# Minibinder design against MraZ

MraZ is a bacterial transcriptional regulator, here from Clostridium acetobutylicum. The binding site is a largely hydrophobic surface of helices, strands and loops, with charged residues among them. All structures and binding outcomes described here are computed predictions, not measurements.

Target sequence: MFIGEYNHALDTKNRIIIPSKFREELGDNFILTKGLDGCLYVYPLGEWKVLEEKLKKLPLTNHNARAFVRFFFSGANEVSLDKQGRVLVPQNLIEYASINKEIISIGVSTRIEIWSKEKWVEYNESSVDMNAIAEKMSELGI

Starting binder, a three-helix design of 79 residues: MTKDEELVDFFLELREKKLQEALAVKATSSPEEGRKAGEKAVNFAQDLIFIYNVNTDAPQELHLRLFQMLDYIQEELAK

Structure prediction before any mutation:
């Protein structure tokens, strides 16, 4: 389980340190891809396979469903940590996430999210809807 | 009504509320602020779709209802 918030920076060679507390569960090889809301998602290979199976079940005759699935797969890269616990972030993902220098890494149970610091502050200020969603799902036993 | 159906209905209500907020911004603010508000509404709907997808084993027709709401949102924002 990934939890917590960590501050880091993109280095001059487009590498990001993965927080040491995340590395054991993440494994040596993992998936880095586009995330919703302009961040990046990082999945252990096992959790990526679970997501992949969920995405394949979507109604792919619908054009929005195809675009939604294409979004996650088009940016997906199997990547690895170097000896210093860093991962090279592809340029297209840096541009997608608008990362200049400062980043925030967060644990979100089954995945890690990587945000530009600026976007994280902006996004975090709109969390009220997520509370209502979580409450409703709890009421339904989901 | 199943739990999966109730959650879709709740998500559609939240989507509608978010869309109306965006339309209000478009009606009262600069074009750039209106565009950003529209993007937030679309992004919110995509978040709901993702949450639904990963937390349920619902039939495809319920997932389809959520994806069809993106067409609706885009049409309303284009008016």
């Amino acid at each position: 389980m990934f939890i917590g918030e960590y501050n880091h920076a993109l280095d001059t060679k487009n590498r990001i340190i993965i927080p040491s507390k995340f590395r054991e569960e993440l494994g040596d090889n993992f998936i880095l891809t586009k995330g919703l809301d302009g961040c990046l998602y990082v999945y252990p290979l096992g959790e990526w396979k679970v997501l992949e199976e969920k995405l394949k079940k979507l109604p792919l005759t619908n054009h929005n469903a195809r675009a939604f699935v294409r979004f996650f797969f088009s940016g997906a890269n199997e990547v690895s940590l170097d000896k210093q616990g860093r991962v090279l972030v592809p340029q297209n993902l840096i541009e997608y996430a608008s990362i200049n220098k400062e980043i925030i890494s967060i644990g979100v149970s089954t995945r890690i999210e990587i945000w530009s610091k600026e976007k994280w502050v902006e996004y975090n200020e709109s969390s009220v809807d997520m509370n209502a969603i979580a409450e409703k799902m709890s009421e339904l036993g989901i | 009504m199943t739990k999966d159906e109730e959650l879709v209905d709740f998500f559609l209500e939240l989507r509608e509320k978010k869309l109306q907020e965006a339309l209000a911004v478009k009606a009262t603010s600069s074009p750039e602020e209106g565009r950003k508000a529209g993007e937030k509404a679309v992004n919110f709907a995509q978040d709901l779709i993702f949450i639904y997808n990963v937390n349920t084993d619902a039939p495809q027709e319920l997932h389809l209802r959520l994806f069809q709401m993106l067409d609706y949102i885009q049409e309303e924002l284009a008016k």

Each variant is built on the template, the best design so far, which is initially the starting binder. Changed residues always belong to the binder, and the residues they contact belong to the target.

## 1. Leu7Lys

Leu7, in helix 1, packs against the target's Met137, Leu140 and Ile142. Against the template, Leu7Lys is predicted to bind far more weakly. No reliable pose emerges, probably because a charge is poorly tolerated in this nonpolar cluster.

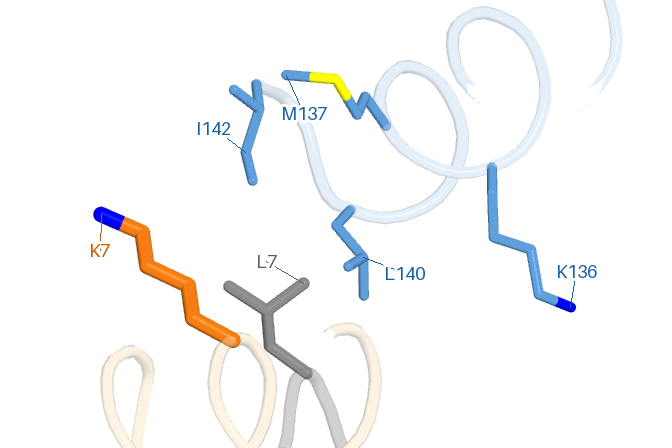
Leu7Lys beside target Met137, Leu140 and Ile142, with the old side chain gray, the new one orange and target residues blue. Here and below, any dashes link polar atoms that lie close in one sampled model; the description keeps to bonds found in a majority of the models.

## 2. Thr56Asp

Thr56, in the loop after helix 2, touches Ile142 and hydrogen-bonds through its backbone to Lys54. Judged against the template, the variant's modelled hold is far looser. Its placement is uncertain; aspartate likely suits Ile142 less well than threonine's methyl group does.

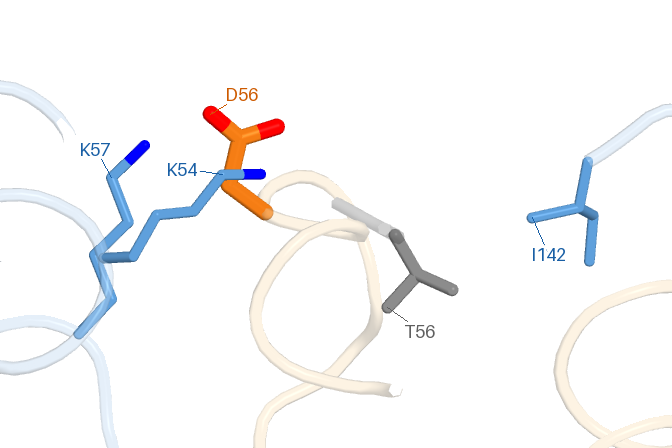
Thr56Asp laid onto the earlier design's pose, with target Lys54, Lys57 and Ile142.

## 3. Ile49Phe

Ile49, in helix 2, rests on Phe68. Ile49Phe is expected to weaken the complex greatly. The binder has no dependable pose, which suggests that the ring is too bulky here.

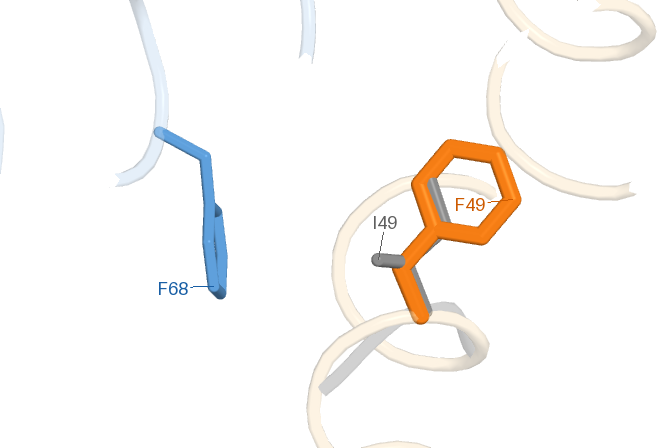
Ile49Phe with target Phe68.

## 4. Asp4Val and His63Trp

Asp4, in helix 1, only grazes Ile142, while His63, in helix 3, lies against Leu58 and Pro59. This variant is a much weaker predicted binder than the template. It cannot be placed with confidence. Tryptophan may crowd the target's loop, but neither change is tested alone.

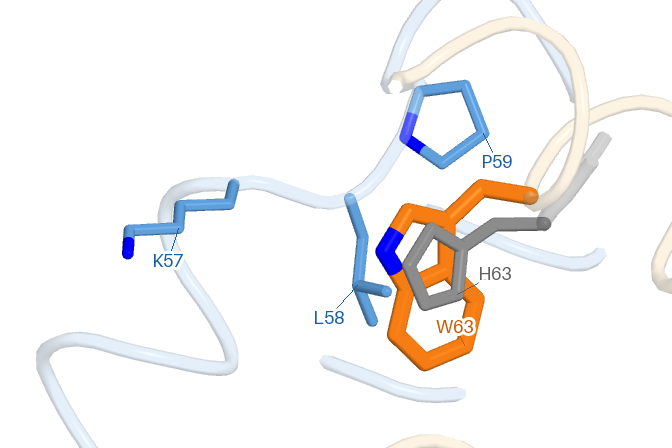
His63Trp with target Lys57, Leu58 and Pro59.

## 5. Leu7Glu and Phe10Ala

Leu7 meets Met137, Leu140 and Ile142, and Phe10, a helical turn away, covers Ala132 and Lys136. The binder with both changes is a far weaker predicted hit than the template. No convincing complex forms. The added charge and the missing ring could each undermine helix 1's packing.

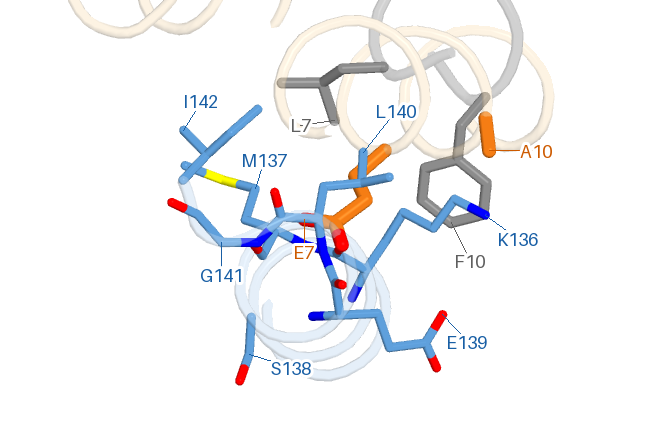
Leu7Glu and Phe10Ala laid onto the earlier design's pose, with target residues Lys136 through Ile142.

## 6. Asn53Asp and Asn55Gln

In helix 2, Asn53 packs against Lys54 and Leu58 and hydrogen-bonds to the Lys54 backbone; Asn55 touches Met137. Compared with the template, predicted binding is far weaker. The pose is unresolved. A charge beside Leu58 may be costly, though the longer glutamine could also be responsible.

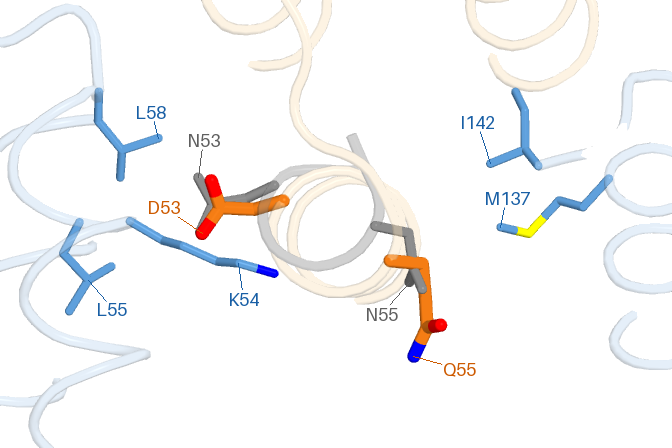
Asn53Asp and Asn55Gln with target Lys54, Leu55, Leu58, Met137 and Ile142.

## 7. Phe50Glu

Phe50, in helix 2, sits among Leu36, Tyr41, Leu51, Phe68 and Phe72. The variant's computed grip is far looser than the template's. No trustworthy pose remains, presumably because a carboxylate cannot replace a ring in this hydrophobic pocket.

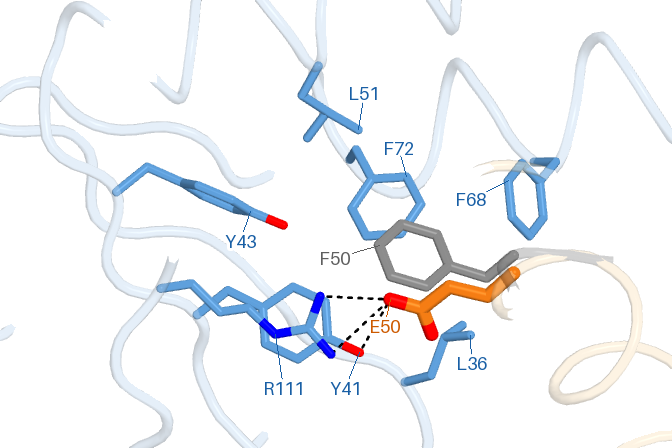
Phe50Glu with target Leu36, Tyr41, Leu51, Phe68 and Phe72.

## 8. Glu6Asp

Glu6, in helix 1, leans on Leu140. Glu6Asp is expected to weaken the complex. Asp6 keeps that contact and gains a salt bridge to Lys136, so the contacts do not explain the loss. Aspartate's lower helix propensity may contribute.

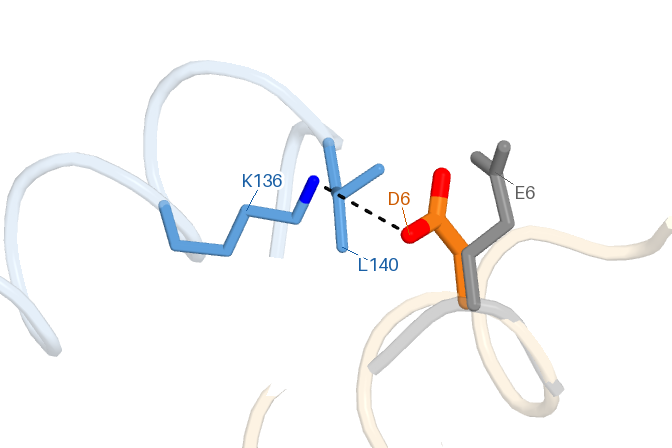
Glu6Asp with target Lys136 and Leu140.

## 9. Asp57Ser

Asp57, in the loop before helix 3, forms a salt bridge with Lys54. Asp57Ser makes a much poorer predicted binder than the template. It has no well-defined pose, possibly because serine cannot supply the charge pairing.

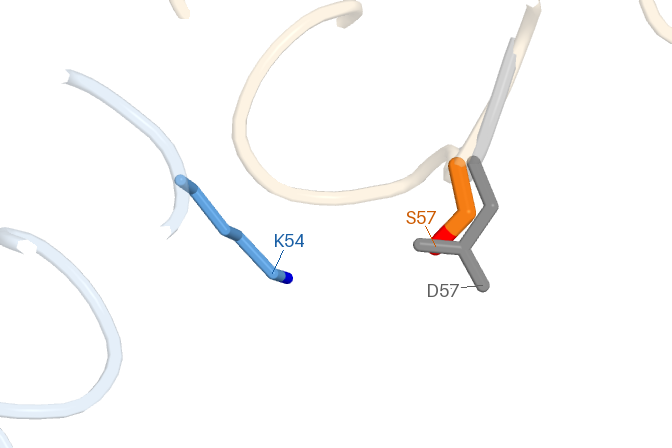
Asp57Ser with target Lys54.

## 10. Phe11Tyr

Phe11, in helix 1, packs against Ile133. The binder with Phe11Tyr is predicted to be a far weaker hit than the template. Its position is uncertain, and the added hydroxyl may lack room or a polar partner.

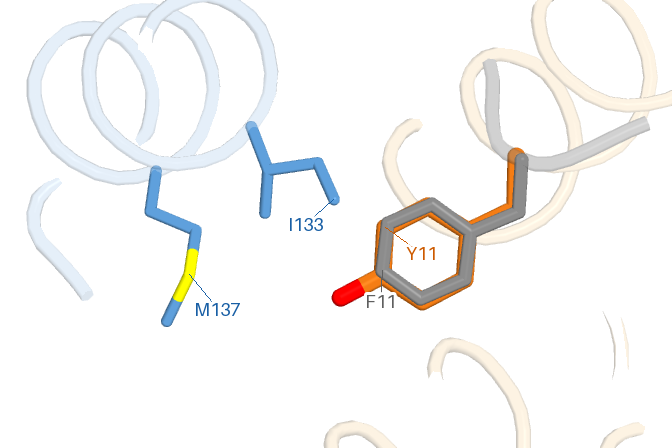
Phe11Tyr with target Ile133 and Met137.

## 11. Phe67Trp

Phe67, in helix 3, nestles among Leu58, Pro59, Asn64, Ala65 and Phe68. Relative to the template, Phe67Trp binds far more weakly in the prediction. No credible pose appears, suggesting that this pocket takes enlargement of the side chain badly.

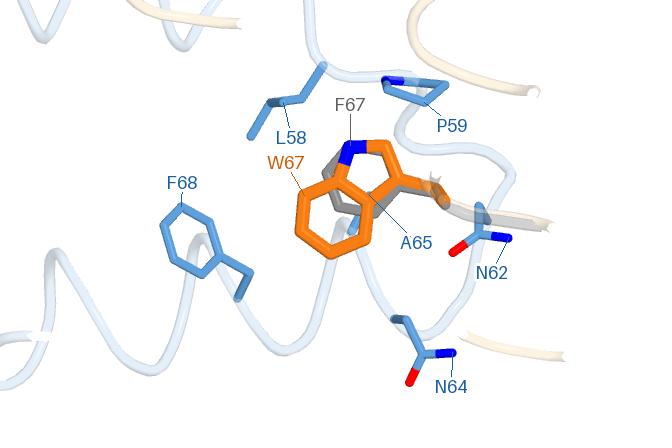
Phe67Trp with target Leu58, Pro59, Asn64, Ala65 and Phe68.

## 12. Lys3Ile

Lys3, near the start of helix 1, touches Leu140. The variant's modelled hold is looser than the template's. Ile3 keeps Leu140 and reaches Ile142, and binder Glu6 meets Lys136, but binder Leu7 and Thr56 both lose Ile142. The new packing seems to displace more useful contacts.

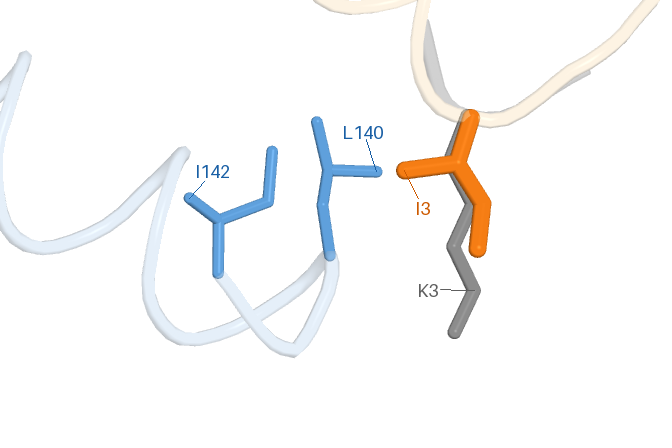
Lys3Ile with target Leu140 and Ile142.

## 13. Asn53Leu

Asn53 lies against Lys54 and Leu58, hydrogen-bonding to the Lys54 backbone. Asn53Leu is expected to strengthen the complex greatly, and it becomes the template.

Leu53 keeps both neighbors, adds Leu55 and hydrogen-bonds to Lys54 through its own backbone. A nonpolar side chain likely suits this leucine-rich patch better than an amide. Helix 3's contacts also shift: binder Asp71 trades a hydrogen bond with target His63 for one with Asn62, and binder Gln74 bonds to Asn64. Binder Gln60 and His63 lose packing against Lys57 and Pro59, respectively.

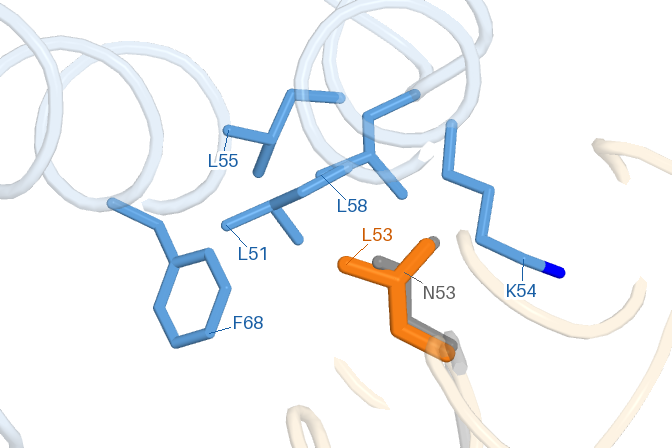
Asn53Leu with target Leu51, Lys54, Leu55, Leu58 and Phe68.

## 14. Phe10Glu and Ile49Phe

Phe10 covers Ala132 and Lys136, and Ile49 meets Phe68. This variant is a far weaker predicted binder than the Leu53 template. It has no reliable pose. Ile49Phe did the same alone on the earlier template, so little can be inferred about Glu10.

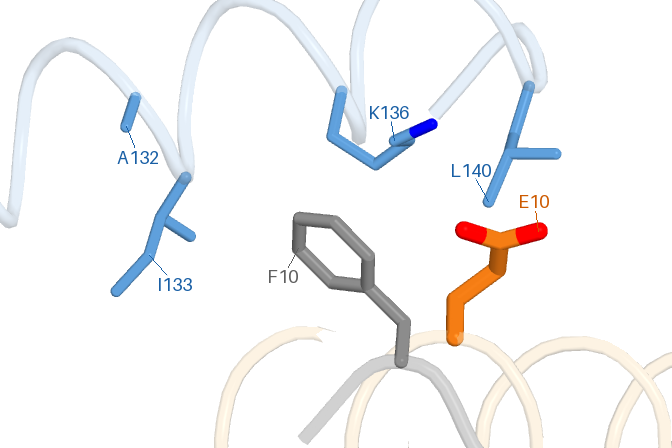
Phe10Glu with target Ala132, Ile133, Lys136 and Leu140.

## 15. Ile49Leu

Ile49's partner is again Phe68. The binder with Ile49Leu is a weaker predicted hit than the template. Leu49 still touches Phe68, and binder His63 regains Pro59, so the contacts offer no explanation. Isoleucine's particular shape may simply fit better.

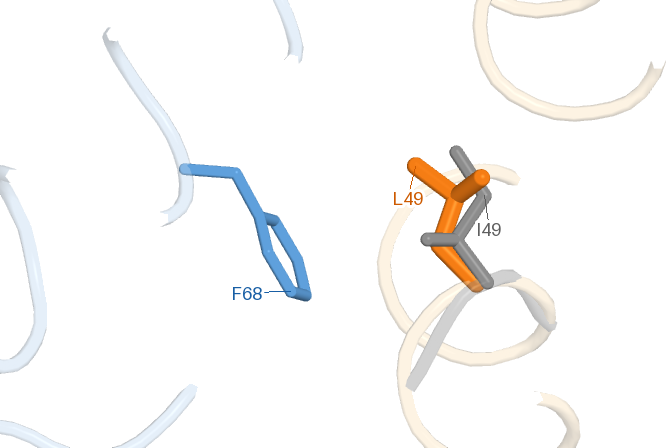
Ile49Leu with target Phe68.

## 16. Phe10Tyr and Phe67Tyr

Phe10 lies over Ala132 and Lys136, while Phe67 fills the pocket lined by Leu58, Pro59, Asn64, Ala65 and Phe68. Against the template, computed binding is far weaker. Tyr10 exchanges Ala132 for Ile133, and Tyr67 adds Asn62. Binder Lys3 moves from Leu140 to Ile142, and Ile49 loses Phe68. Either hydroxyl could be disturbing a close fit.

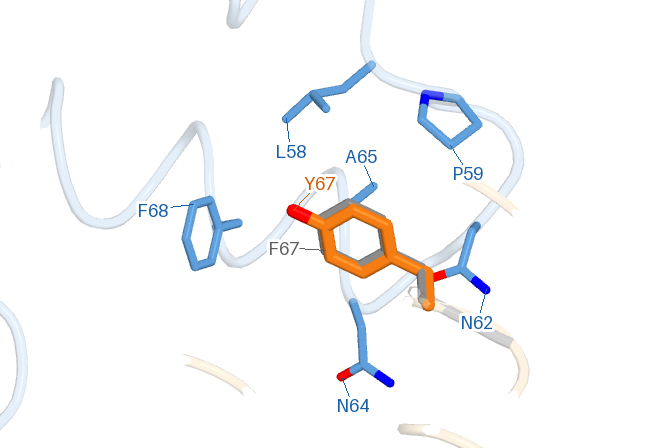
Phe67Tyr with target Leu58, Pro59, Asn62, Asn64, Ala65 and Phe68.

## 17. Leu7Glu and Phe50Gln

Leu7 packs into the cluster around Met137, and Phe50 occupies the pocket between Leu36 and Phe72. The variant's predicted hold is far looser than the template's. No settled pose is found. Both changes put polar groups against hydrophobic surfaces, and their effects cannot be separated.

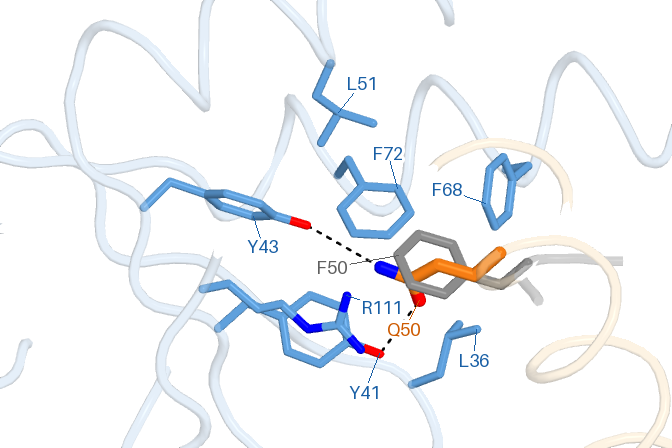
Phe50Gln with target Leu36, Tyr41, Leu51, Phe68 and Phe72.

## 18. Gln46Lys and Asp47Asn

In helix 2, Gln46 just brushes Leu36 and Phe68, and Asp47 sits near the like-charged Asp37. The pair is expected to strengthen the complex, and both changes join Leu53 in the template.

Lys46 remains marginal, whereas Asn47 hydrogen-bonds to Asp37 and packs against Leu36. Binder His63 also regains Pro59. Replacing repulsion with a hydrogen bond is a plausible explanation, although neither change is isolated and both make the binder less negative.

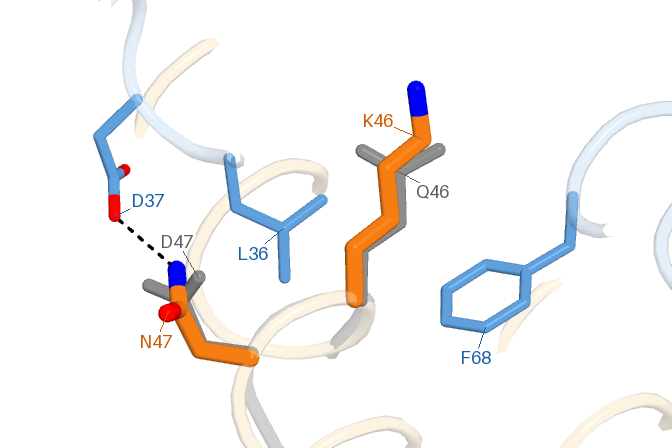
Asp47Asn and Gln46Lys with target Leu36, Asp37 and Phe68.

## 19. Ile49Thr

Ile49 still rests on Phe68. Ile49Thr is a weaker predicted binder than the template and is not kept. Thr49 retains Phe68 and binder Lys46 now packs there too, but binder His63 loses Pro59. Threonine branches like isoleucine but is smaller and more polar, so both shape and hydrophobicity probably matter here.

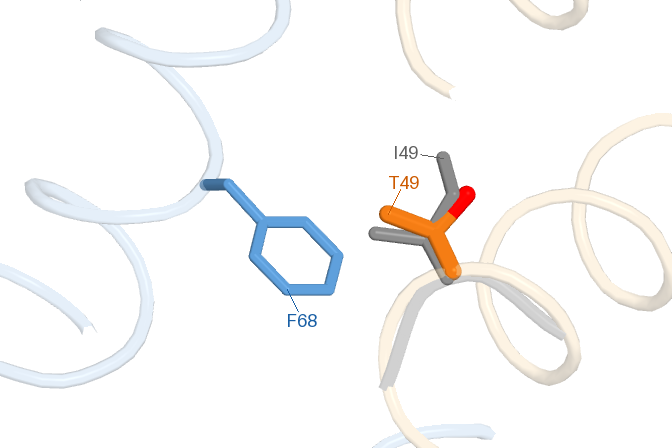
Ile49Thr with target Phe68.

## What the target wants from a binder

The best design is variant 18, carrying Gln46Lys, Asp47Asn and Asn53Leu. It has a confidently modelled interface and is predicted to bind far more strongly than the starting binder.

Final sequence: MTKDEELVDFFLELREKKLQEALAVKATSSPEEGRKAGEKAVNFAKNLIFIYLVNTDAPQELHLRLFQMLDYIQEELAK

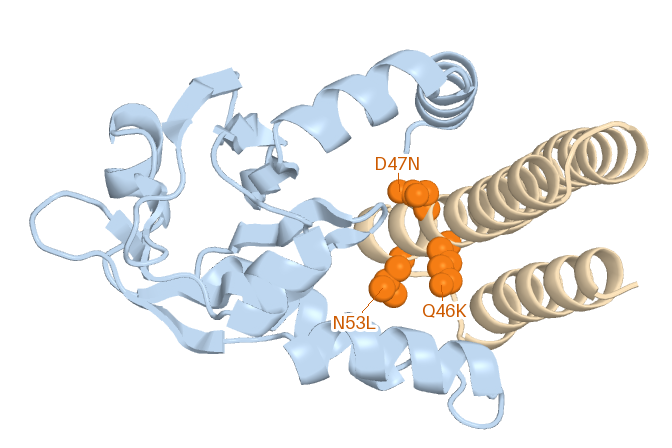
The final complex, with the target pale blue, the binder pale orange and side chains that differ from the start as orange spheres.

The predictions favor closely fitted hydrophobic side chains. Binder Phe50 and Phe67 fill pockets that share target Phe68, and Ile49 outperforms leucine, threonine and phenylalanine against that same residue. Binder Leu7, Phe10 and Phe11 cover the target's stretch from Ala132 to Ile142. Leucine at binder position 53, facing Leu55 and Leu58, gives the largest predicted gain.

Among polar positions, the predictions favor a neutral hydrogen-bond donor at binder position 47, opposite target Asp37, at least when paired with Lys46. They also favor keeping the binder's Lys3, Glu6, Thr56 and Asp57, although Asp57's salt bridge is absent from the final model.

They disfavor charges in the hydrophobic patches, larger or hydroxylated rings in place of the interface phenylalanines, and new contacts that come at the expense of existing packing.